# Editing a nanobody against polyamine aminopropyltransferase

Target, polyamine aminopropyltransferase from Bacillota: MIQTEEFGNMLLLDGMVMTTEKDEFVYHEMIVYVPLYTHPNPQKVLVVGGGDGGTIREVLKHPSVTNVVQVKIDEKVVEYSKQHLPNIASEYSNPRVELSVGDGFMHILNSEDEYDVILVDSTEPVGPAANLFTKGFYAGISKALKENSIFVAQTDNPWFKGDLIRDAIHDTKEIFPIARLYTCNIPTYPSGLWTFTLGAKTHDPLDVNVSRFFDLDTKNYTPELHKASFVLPKFV

Starting nanobody, numbered sequentially rather than by an antibody scheme: QVQLVESGGGLVQPRGSLRLSCAASGFTSDILLFSWYRQAPGKEREMVSTIIIENGRPNYSDSVKGRFTISRDNAKNTVYLHMNSLKPEDTAVYYCNAISKKSSPWGQGTQVTVSS

A model of the two together, with the target as the first chain:
């Protein structure tokens, strides 16, 4: 944990920036609100990873959400985030949150027709997390999702991880009838440009009805930015 | 379009070993992942082990890690579950599951009974 003058406390994992207090809202709002406002009535949400609590915090702001399940292998990031990033980790004690210690890959394979939205807010695809970026896993996600439901996974930056992104979107297109790539700008992440891969069974994020948007107190997400985030640079 | 047939179940003594087989037929080229599940009487079905086709990586539930091994014979489209150090709590009907692009078929199940 590093304290900075411009970004506040900074969480690092193995020397890599995972979260800062100043810019974390960009990532957390975009991974959460794009799928939640695409889904007409998201009630049960699964978060794989997200140990800093920012994803949970933003999910709970959606008034339709009744249950959030978070699956983590290791509680240490949660403990450190509660201690050093309390504004990010503010919702871990919320009664709608169920924290499950375990392997997110195994949890998803053990689920069927259970979730309205699945958010894969994992670290880089190395070691155990490499399983979270396979076609078989995306098919497992499809099984774990209810009818008409949506998943999003963070898929890193296009400057250095172009192969991972191409494989993720290709594999998602083979499993889901709707597969889209969208981006956001996060100053402290490598290259500053970050991607998300979305798979949906029915509801296209490009066809959202703005009348379904709740007036949330957001810092980054707007209905206009939702749609604009799918406009990609040519090299992506 | 994919059919799965389990075999190899039976009665075994505690600390014994058994090998379950799951033979896949039909459009097996579409299979992305094989899993073994089990269901004990009065309990929900739980995942035991899985193997990802594209990278061959096995995964295990905590209850069987170190005791069970999943493997695959690509030439025969067959997945195995090698069960060692069996305990009475391993008694269940064991099901093979495959996940493909379009479906997630199940086998009929094979009974494993570990008796004292």
């Amino acid at each position: 944990m590093i304290q900075t003058e411009e970004f506040g406390n900074m969480l690092l994992l193995d020397g890599m920036v995972m979260t800062t207090e100043k810019d974390e809202f960009v990532y957390h709002e975009m991974i959460v609100y794009v799928p939640l406002y695409t889904h007409p009535n998201p009630q049960k949400v699964l978060v794989v990873g997200g140990g800093d609590g920012g994803t949970i915090r933003e999910v709970l702001k959606h008034p339709s959400v009744t249950n959030v399940v978070q699956v983590k292998i290791d509680e240490k990031v949660v403990e450190y985030s509660k201690q050093h990033l309390p504004n990010i980790a503010s919702e871990y004690s919320n009664p709608r949150v169920e924290l499950s210690v375990g392997d997110g890959f195994m949890h998803i394979l053990n689920s069927e027709d259970e979730y309205d939205v699945i958010l894969v807010d994992s670290t880089e695809p190395v070691g155990p997390a490499a399983n979270l970026f396979t076609k078989g896993f995306y098919a497992g996600i499809s099984k774990a999702l209810k009818e008409n439901s949506i998943f999003v996974a963070q898929t890193d930056n296009p400057w250095f991880k172009g192969d991972l992104i191409r494989d993720a979107i290709h594999d998602t297109k083979e499993i889901f009838p709707i597969a889209r790539l969208y981006t956001c700008n996060i100053p402290t992440y490598p290259s500053g440009l970050w991607t998300f891969t979305l798979g949906a069974k029915t509801h296209d994020p490009l066809d959202v009805n703005v009348s379904r948007f709740f007036d949330l107190d957001t810092k980054n997400y707007t209905p206009e930015l939702h749609k604009a985030s799918f406009v990609l640079p040519k090299f992506v | 379009q994919v059919q799965l047939v389990e075999s190899g179940g039976g009665l075994v003594q505690p600390r014994g070993s058994l090998r379950l087989s799951c033979a896949a037929s039909g459009f097996t080229s579409d299979i992305l992942l094989f899993s073994w599940y089990r269901q004990a009487p009065g309990k929900e079905r739980e995942m035991v082990s899985t193997i990802i086709i594209e990278n061959g990586r096995p995964n295990y539930s905590d209850s069987v890690k170190g005791r069970f091994t999943i493997s695959r014979d690509n030439a025969k489209n067959t997945v195995y579950l090698h069960m060692n150090s069996l305990k009475p709590e391993d008694t269940a009907v064991y099901y093979c599951n495959a996940i493909s692009k379009k479906s997630s078929p199940w086998g009929q199940g094979t009974q494993v009974t570990v008796s004292s």

All structures and binding outcomes here come from computed models of the complex, and none is measured.

## 1. Mutant at position 54

Should the binder with E to L at position 54 bind worse than the incumbent, the best design so far, which here is the starting nanobody?

Result: Yes, it is predicted to bind far worse. In CDR2, E54 rests against target T134 and hydrogen-bonds to the backbone of target K135, despite the like charge of target D171 nearby. Leucine keeps no stable contact, suggesting that the hydrogen bond outweighs any repulsion. E54 stays.

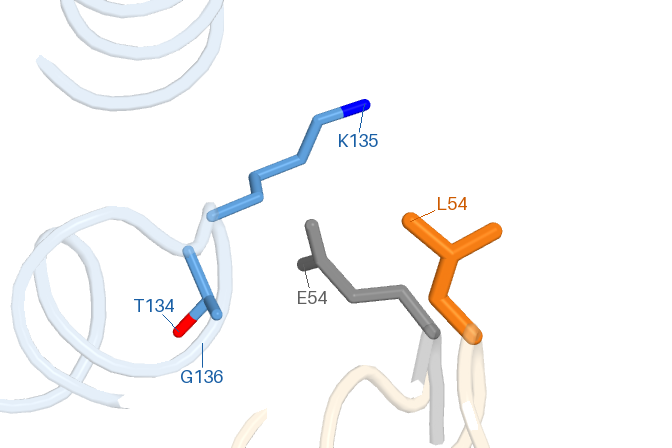
E to L at position 54 beside target T134, K135 and G136, with the old side chain gray, the new one orange and target residues blue. The close-ups each come from a single predicted structure, whose polar contacts are dashed; the text follows the consensus of the predictions, so the two can differ.

## 2. Mutant at position 99

How does I to E at position 99 alter the interaction with the target?

Result: The predicted interaction is greatly diminished. In CDR3, I99 lies against target A139 and K143, both helical. Glutamate forms a salt bridge with that lysine but loses the alanine. The charge pair apparently cannot repay the loss of nonpolar contact, and the edit is dropped.

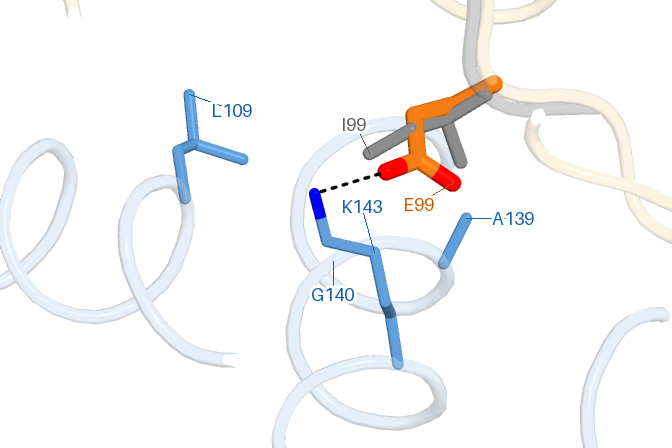
I to E at position 99, with target L109, A139, G140 and K143.

## 3. Mutant at position 54

Does E to W at position 54 reduce binding?

Result: Yes, predicted binding falls sharply. The mutant cannot be placed reliably on the target, so its contacts are unknown. A bulky indole may be unable to replace glutamate against target T134 and the K135 backbone. The incumbent stands.

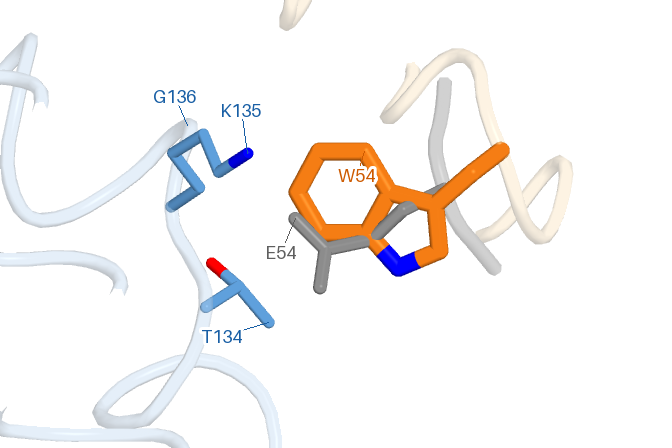
E to W at position 54, laid onto the earlier design's pose, with target T134, K135 and G136.

## 4. Mutant at position 100

Should the mutant with S to N at position 100 bind worse than the incumbent?

Result: No, it is expected to bind about the same. Either side chain at this CDR3 position only grazes target A139. Binder K101 is no longer close to the like charge of target K135, but no clear benefit follows, and the edit is not kept.

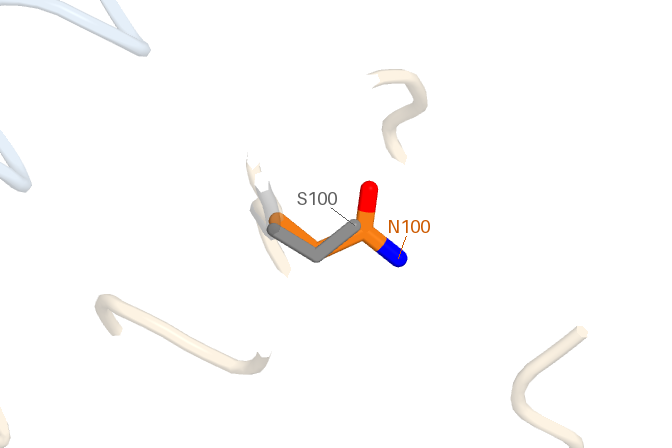
S to N at position 100, with no target residue close enough to be drawn.

## 5. Mutant at positions 97 and 104

How do N to G at position 97 and S to R at position 104 alter the interaction?

Result: They leave the predicted interaction essentially unaltered. Both original CDR3 residues just brush target K143. Glycine makes no lasting contact, while arginine lies along that lysine and hydrogen-bonds to the backbone of target L109 and S111. Elsewhere, binder R57 gains target A130 and binder I99 loses target K143. Gains and losses may cancel, and neither edit is carried forward.

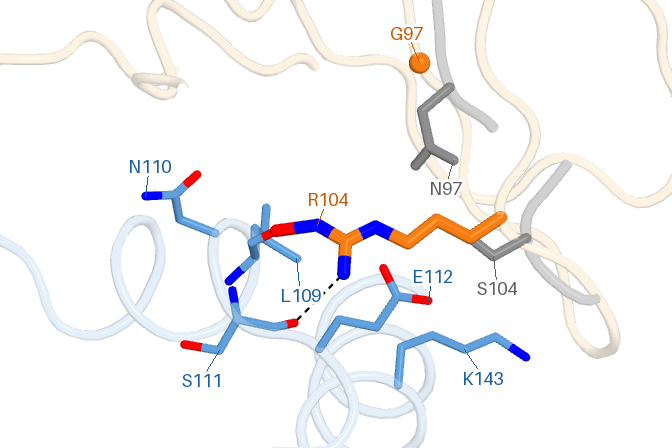
N to G at position 97 and S to R at position 104, with target L109, N110, S111, E112 and K143.

## 6. Mutant at positions 33 and 104

Do L to F at position 33 and S to D at position 104 reduce binding?

Result: Yes, modelled binding is greatly reduced. In the incumbent, L33 of CDR1 meets target L109 and G136, while binder S104 skims target K143. The mutant's placement is too uncertain to read contacts from. Crowding by the aromatic ring is plausible, but the aspartate could also be responsible. Both edits are dropped.

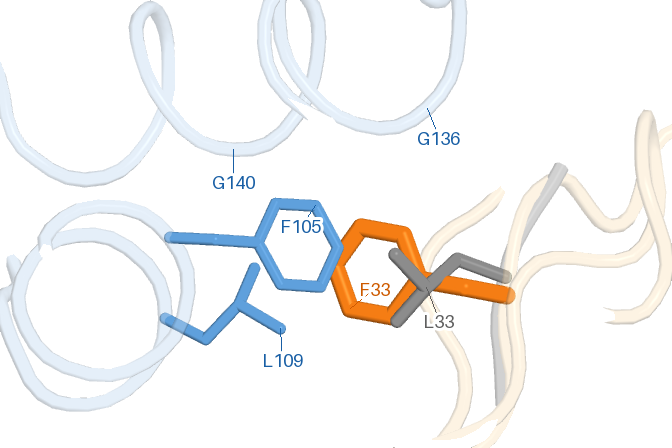
L to F at position 33, with target F105, L109, G136 and G140.

## 7. Mutant at positions 100 and 101

Should the mutant with S to V at position 100 and K to A at position 101 bind worse than the incumbent?

Result: No, it is predicted to bind better, and both CDR3 edits are carried forward. Binder K101 forms a salt bridge with target E174 and touches target I175, but sits near the positive target K135. Alanine gives up both the bridge and the repulsion, only grazing the target. Binder V100, like the serine, scarcely reaches target A139, and binder I99 loses target K143. Relief of repulsion may explain the gain, though neither edit is tested alone.

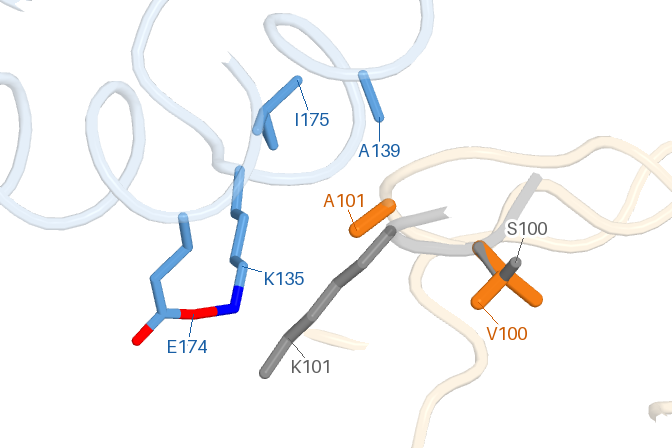
S to V at position 100 and K to A at position 101, with target K135, A139, E174 and I175.

## 8. Mutant at position 57

How does R to S at position 57 alter the interaction?

Result: The modelled interaction is about the same. In CDR2, R57 hydrogen-bonds to the backbone of target G127, in a loop, and leans on target N131. Serine hydrogen-bonds to that asparagine instead, and the binder's framework Y37 gains a hydrogen bond to target K143. These bonds may compensate for the missing arginine. The incumbent keeps R57.

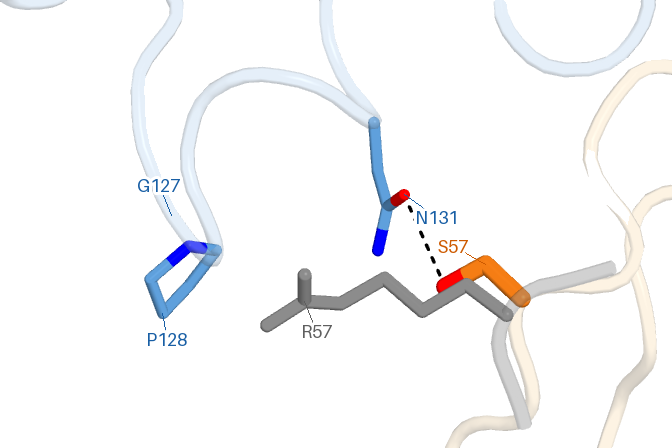
R to S at position 57, with target G127, P128 and N131.

## 9. Mutant at positions 32 and 57

Do L to V at position 32 and R to T at position 57 reduce binding?

Result: Yes, computed binding drops steeply. In CDR1, V32 still meets target K135 and G136, as leucine does. Binder T57 loses the hydrogen bond to target G127 and, unlike serine, forms none with target N131. That uncompensated loss may matter, as may valine's shorter reach, but the effects cannot be separated. Neither edit is kept.

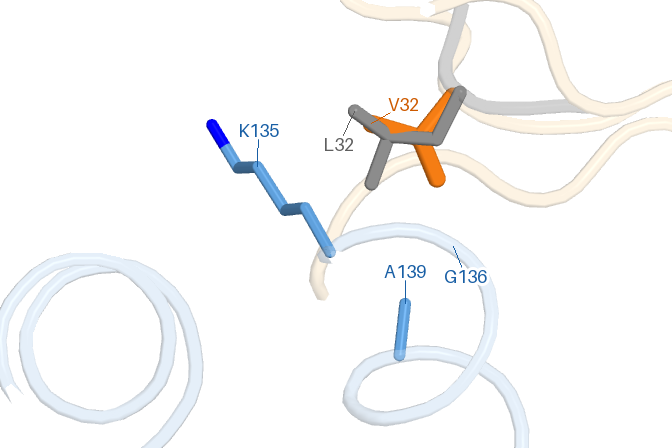
L to V at position 32, with target K135, G136 and A139.

## 10. Mutant at position 59

Should the mutant with N to Y at position 59 bind worse than the incumbent?

Result: No, predicted binding is about level. In CDR2, N59 touches target F105 and M106 and hydrogen-bonds to target N131. Tyrosine preserves all this and extends to target D103. Other contacts shift both ways: for example, binder N55 gains a hydrogen bond to target N131, while binder T50 loses target F105 and binder I52 loses target T134. The ring seems to redistribute contact without improving the fit, and N59 stays.

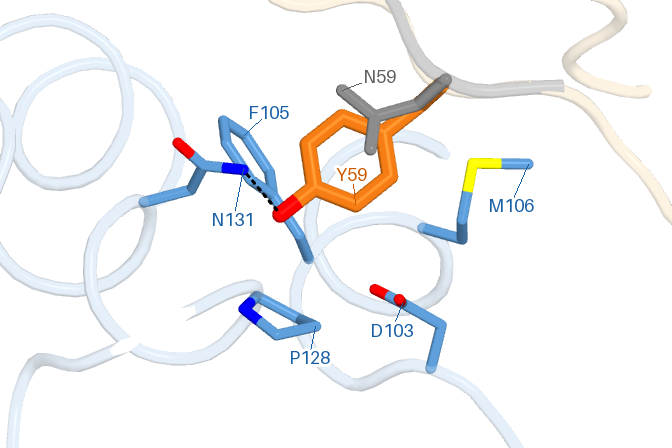
N to Y at position 59, with target D103, F105, M106, P128 and N131.

## 11. Mutant at position 54

How does E to L at position 54 alter the interaction now that the incumbent carries V100 and A101?

Result: The predicted interaction is diminished. Leucine again loses the hydrogen bond to the target K135 backbone and finds no stable partner. Binder T50 and I52 also lose target F105 and T134, respectively. New contacts from binder Y37 to target K143 and binder K102 to target I175 apparently fall short of compensating, so E54 remains.

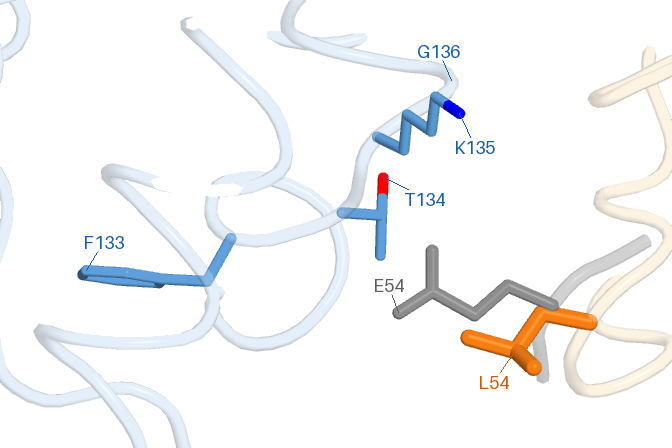
E to L at position 54, with target F133, T134, K135 and G136.

## 12. Mutant at position 99

Does I to R at position 99 reduce binding?

Result: Yes, it is expected to reduce binding. Arginine leaves target A139, settles against target L109 and G140, and hydrogen-bonds to that leucine's backbone. As with glutamate, a new polar bond accompanies a poorer outcome, perhaps because removing water from a charge is costly on this largely nonpolar patch. I99 stays.

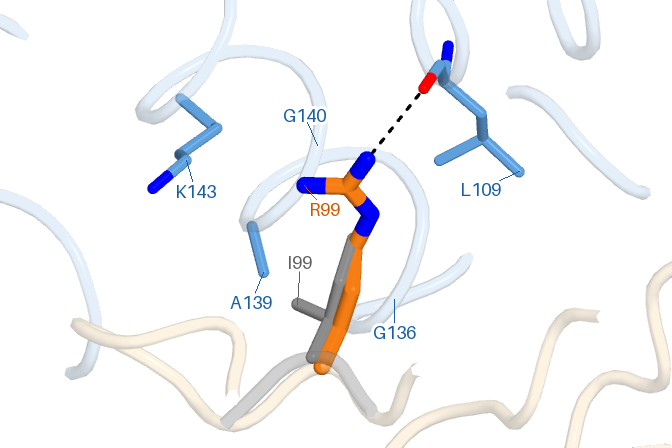
I to R at position 99, with target L109, G136, A139, G140 and K143.

## 13. Mutant at positions 52 and 104

Should the mutant with I to M at position 52 and S to D at position 104 bind worse than the incumbent?

Result: Yes, it is predicted to bind worse. In CDR2, I52 contacts target F105, N131 and T134, and methionine trades the asparagine for target G136. Binder D104 comes against target K143 without forming a salt bridge. This aspartate has now appeared in two losing mutants, but never alone, so the cause is unresolved. Both edits are dropped.

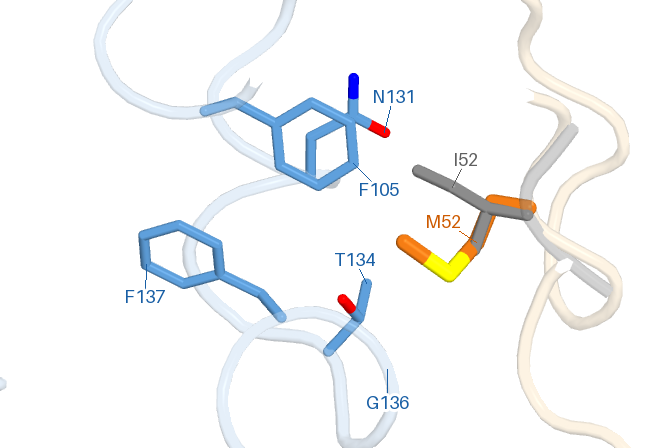
I to M at position 52, with target F105, N131, T134, G136 and F137.

## 14. Mutant at position 33

How does L to V at position 33 alter the interaction?

Result: The computed interaction is enhanced, and this mutant becomes the incumbent. The shorter side chain keeps target G136 but releases target L109, which binder I99 now reaches. Valine may let these neighbouring nonpolar groups fit together more comfortably. The contacts explain this only partly, since binder M47 loses its backbone hydrogen bond to target N110 and binder T50 loses target F105.

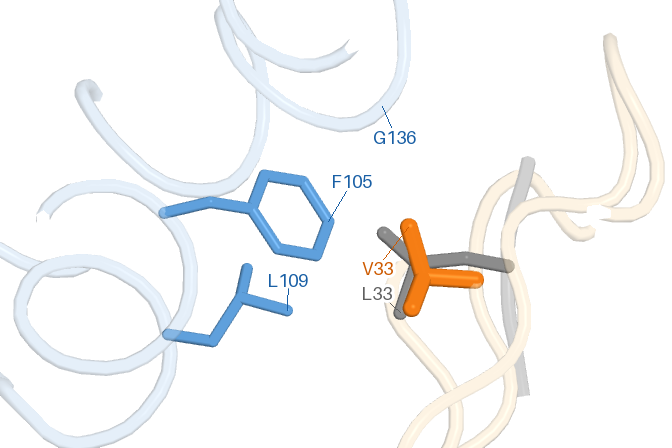
L to V at position 33, with target F105, L109 and G136.

## 15. Mutant at position 99

Does I to F at position 99 reduce binding?

Result: Yes, it reduces predicted binding. Phenylalanine retains target L109 and A139 and adds target G140 and K143. However, binder V33 shifts from target G136 to F105, and binder Y37 exchanges its hydrogen bond to the target L109 backbone for one to target N110. The ring may win its extra contact by displacing its neighbours. The edit is not kept.

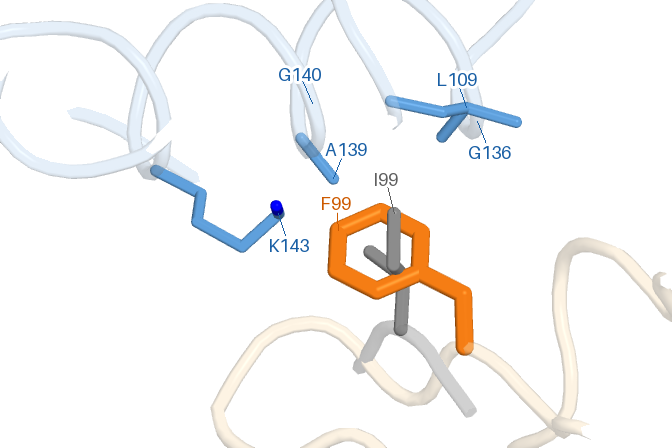
I to F at position 99, with target L109, G136, A139, G140 and K143.

## 16. Mutant at position 52

Should the mutant with I to D at position 52 bind worse than the incumbent?

Result: No, it is expected to bind better, and the edit is kept. Aspartate gives up target N131 but stays against target F105 and T134, adding a hydrogen bond to the threonine. Binder I99 also regains target K143. The benefit plausibly comes from giving this loop threonine a polar partner, which isoleucine's side chain cannot be.

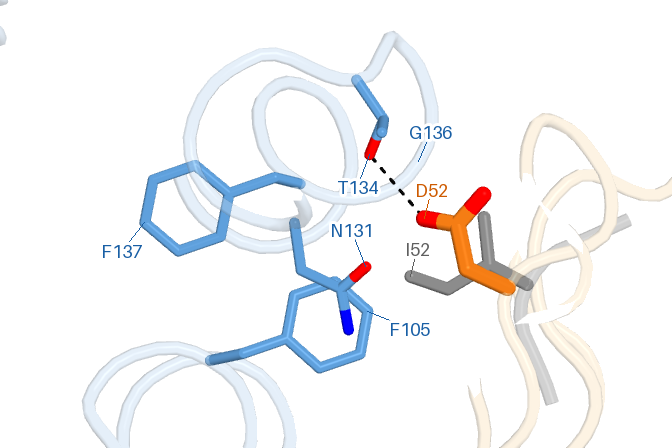
I to D at position 52, with target F105, N131, T134, G136 and F137.

## 17. Mutant at position 99

How does I to V at position 99 alter the interaction?

Result: It leaves the predicted interaction much as it is. Valine holds target A139 but loses target L109 and K143, which binder V33 and S104 respectively pick up. The neighbours seem to cover for the smaller side chain, and the incumbent keeps I99.

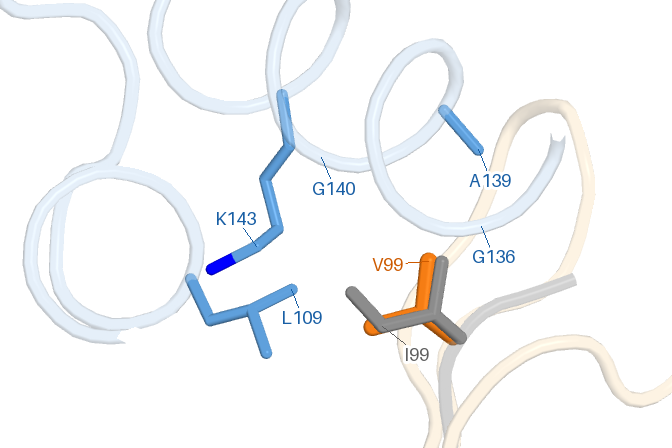
I to V at position 99, with target L109, G136, A139, G140 and K143.

## What this target wants from a binder

The best design overall is mutant 16: QVQLVESGGGLVQPRGSLRLSCAASGFTSDILVFSWYRQAPGKEREMVSTIDIENGRPNYSDSVKGRFTISRDNAKNTVYLHMNSLKPEDTAVYYCNAIVAKSSPWGQGTQVTVSS

It carries L to V at position 33, I to D at position 52, S to V at position 100 and K to A at position 101. It is predicted to bind far better than the start, with a confidently modelled interface.

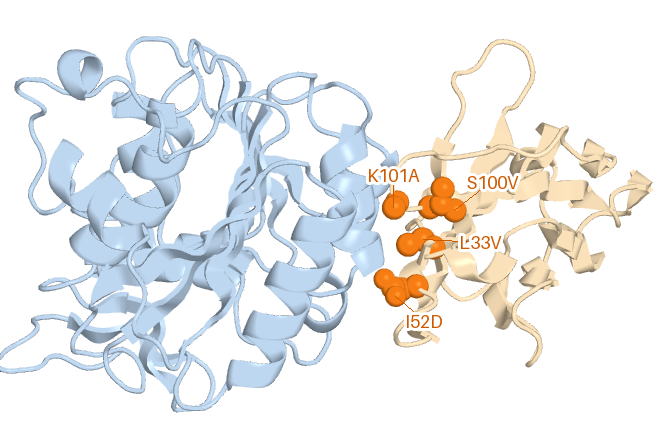
The final complex, with the target pale blue, the binder pale orange and side chains that differ from the start as orange spheres.

The predictions favor modestly sized nonpolar side chains against the target's helices. Binder L32 and V33 cover target G136, while isoleucine at binder position 99 spans target L109, A139 and K143, with valine an acceptable substitute. Binder Y37, M47 and T50 gather around target L109, although no edit tests them.

Around target T134 and N131, the predictions favor hydrogen-bonding side chains in CDR2, especially binder D52 for that threonine and binder E54 for the target K135 backbone. Binder position 57 accepts arginine or serine, and position 59 asparagine or tyrosine. In CDR3, the uncharged V100 and A101 are favored as a pair.

The predictions argue against leucine or tryptophan at binder position 54 and against charged or aromatic residues at position 99, even when these add contacts. Binder V32, F33, M52, T57 and D104 warrant caution, though each fares poorly only in combination and none is tested alone.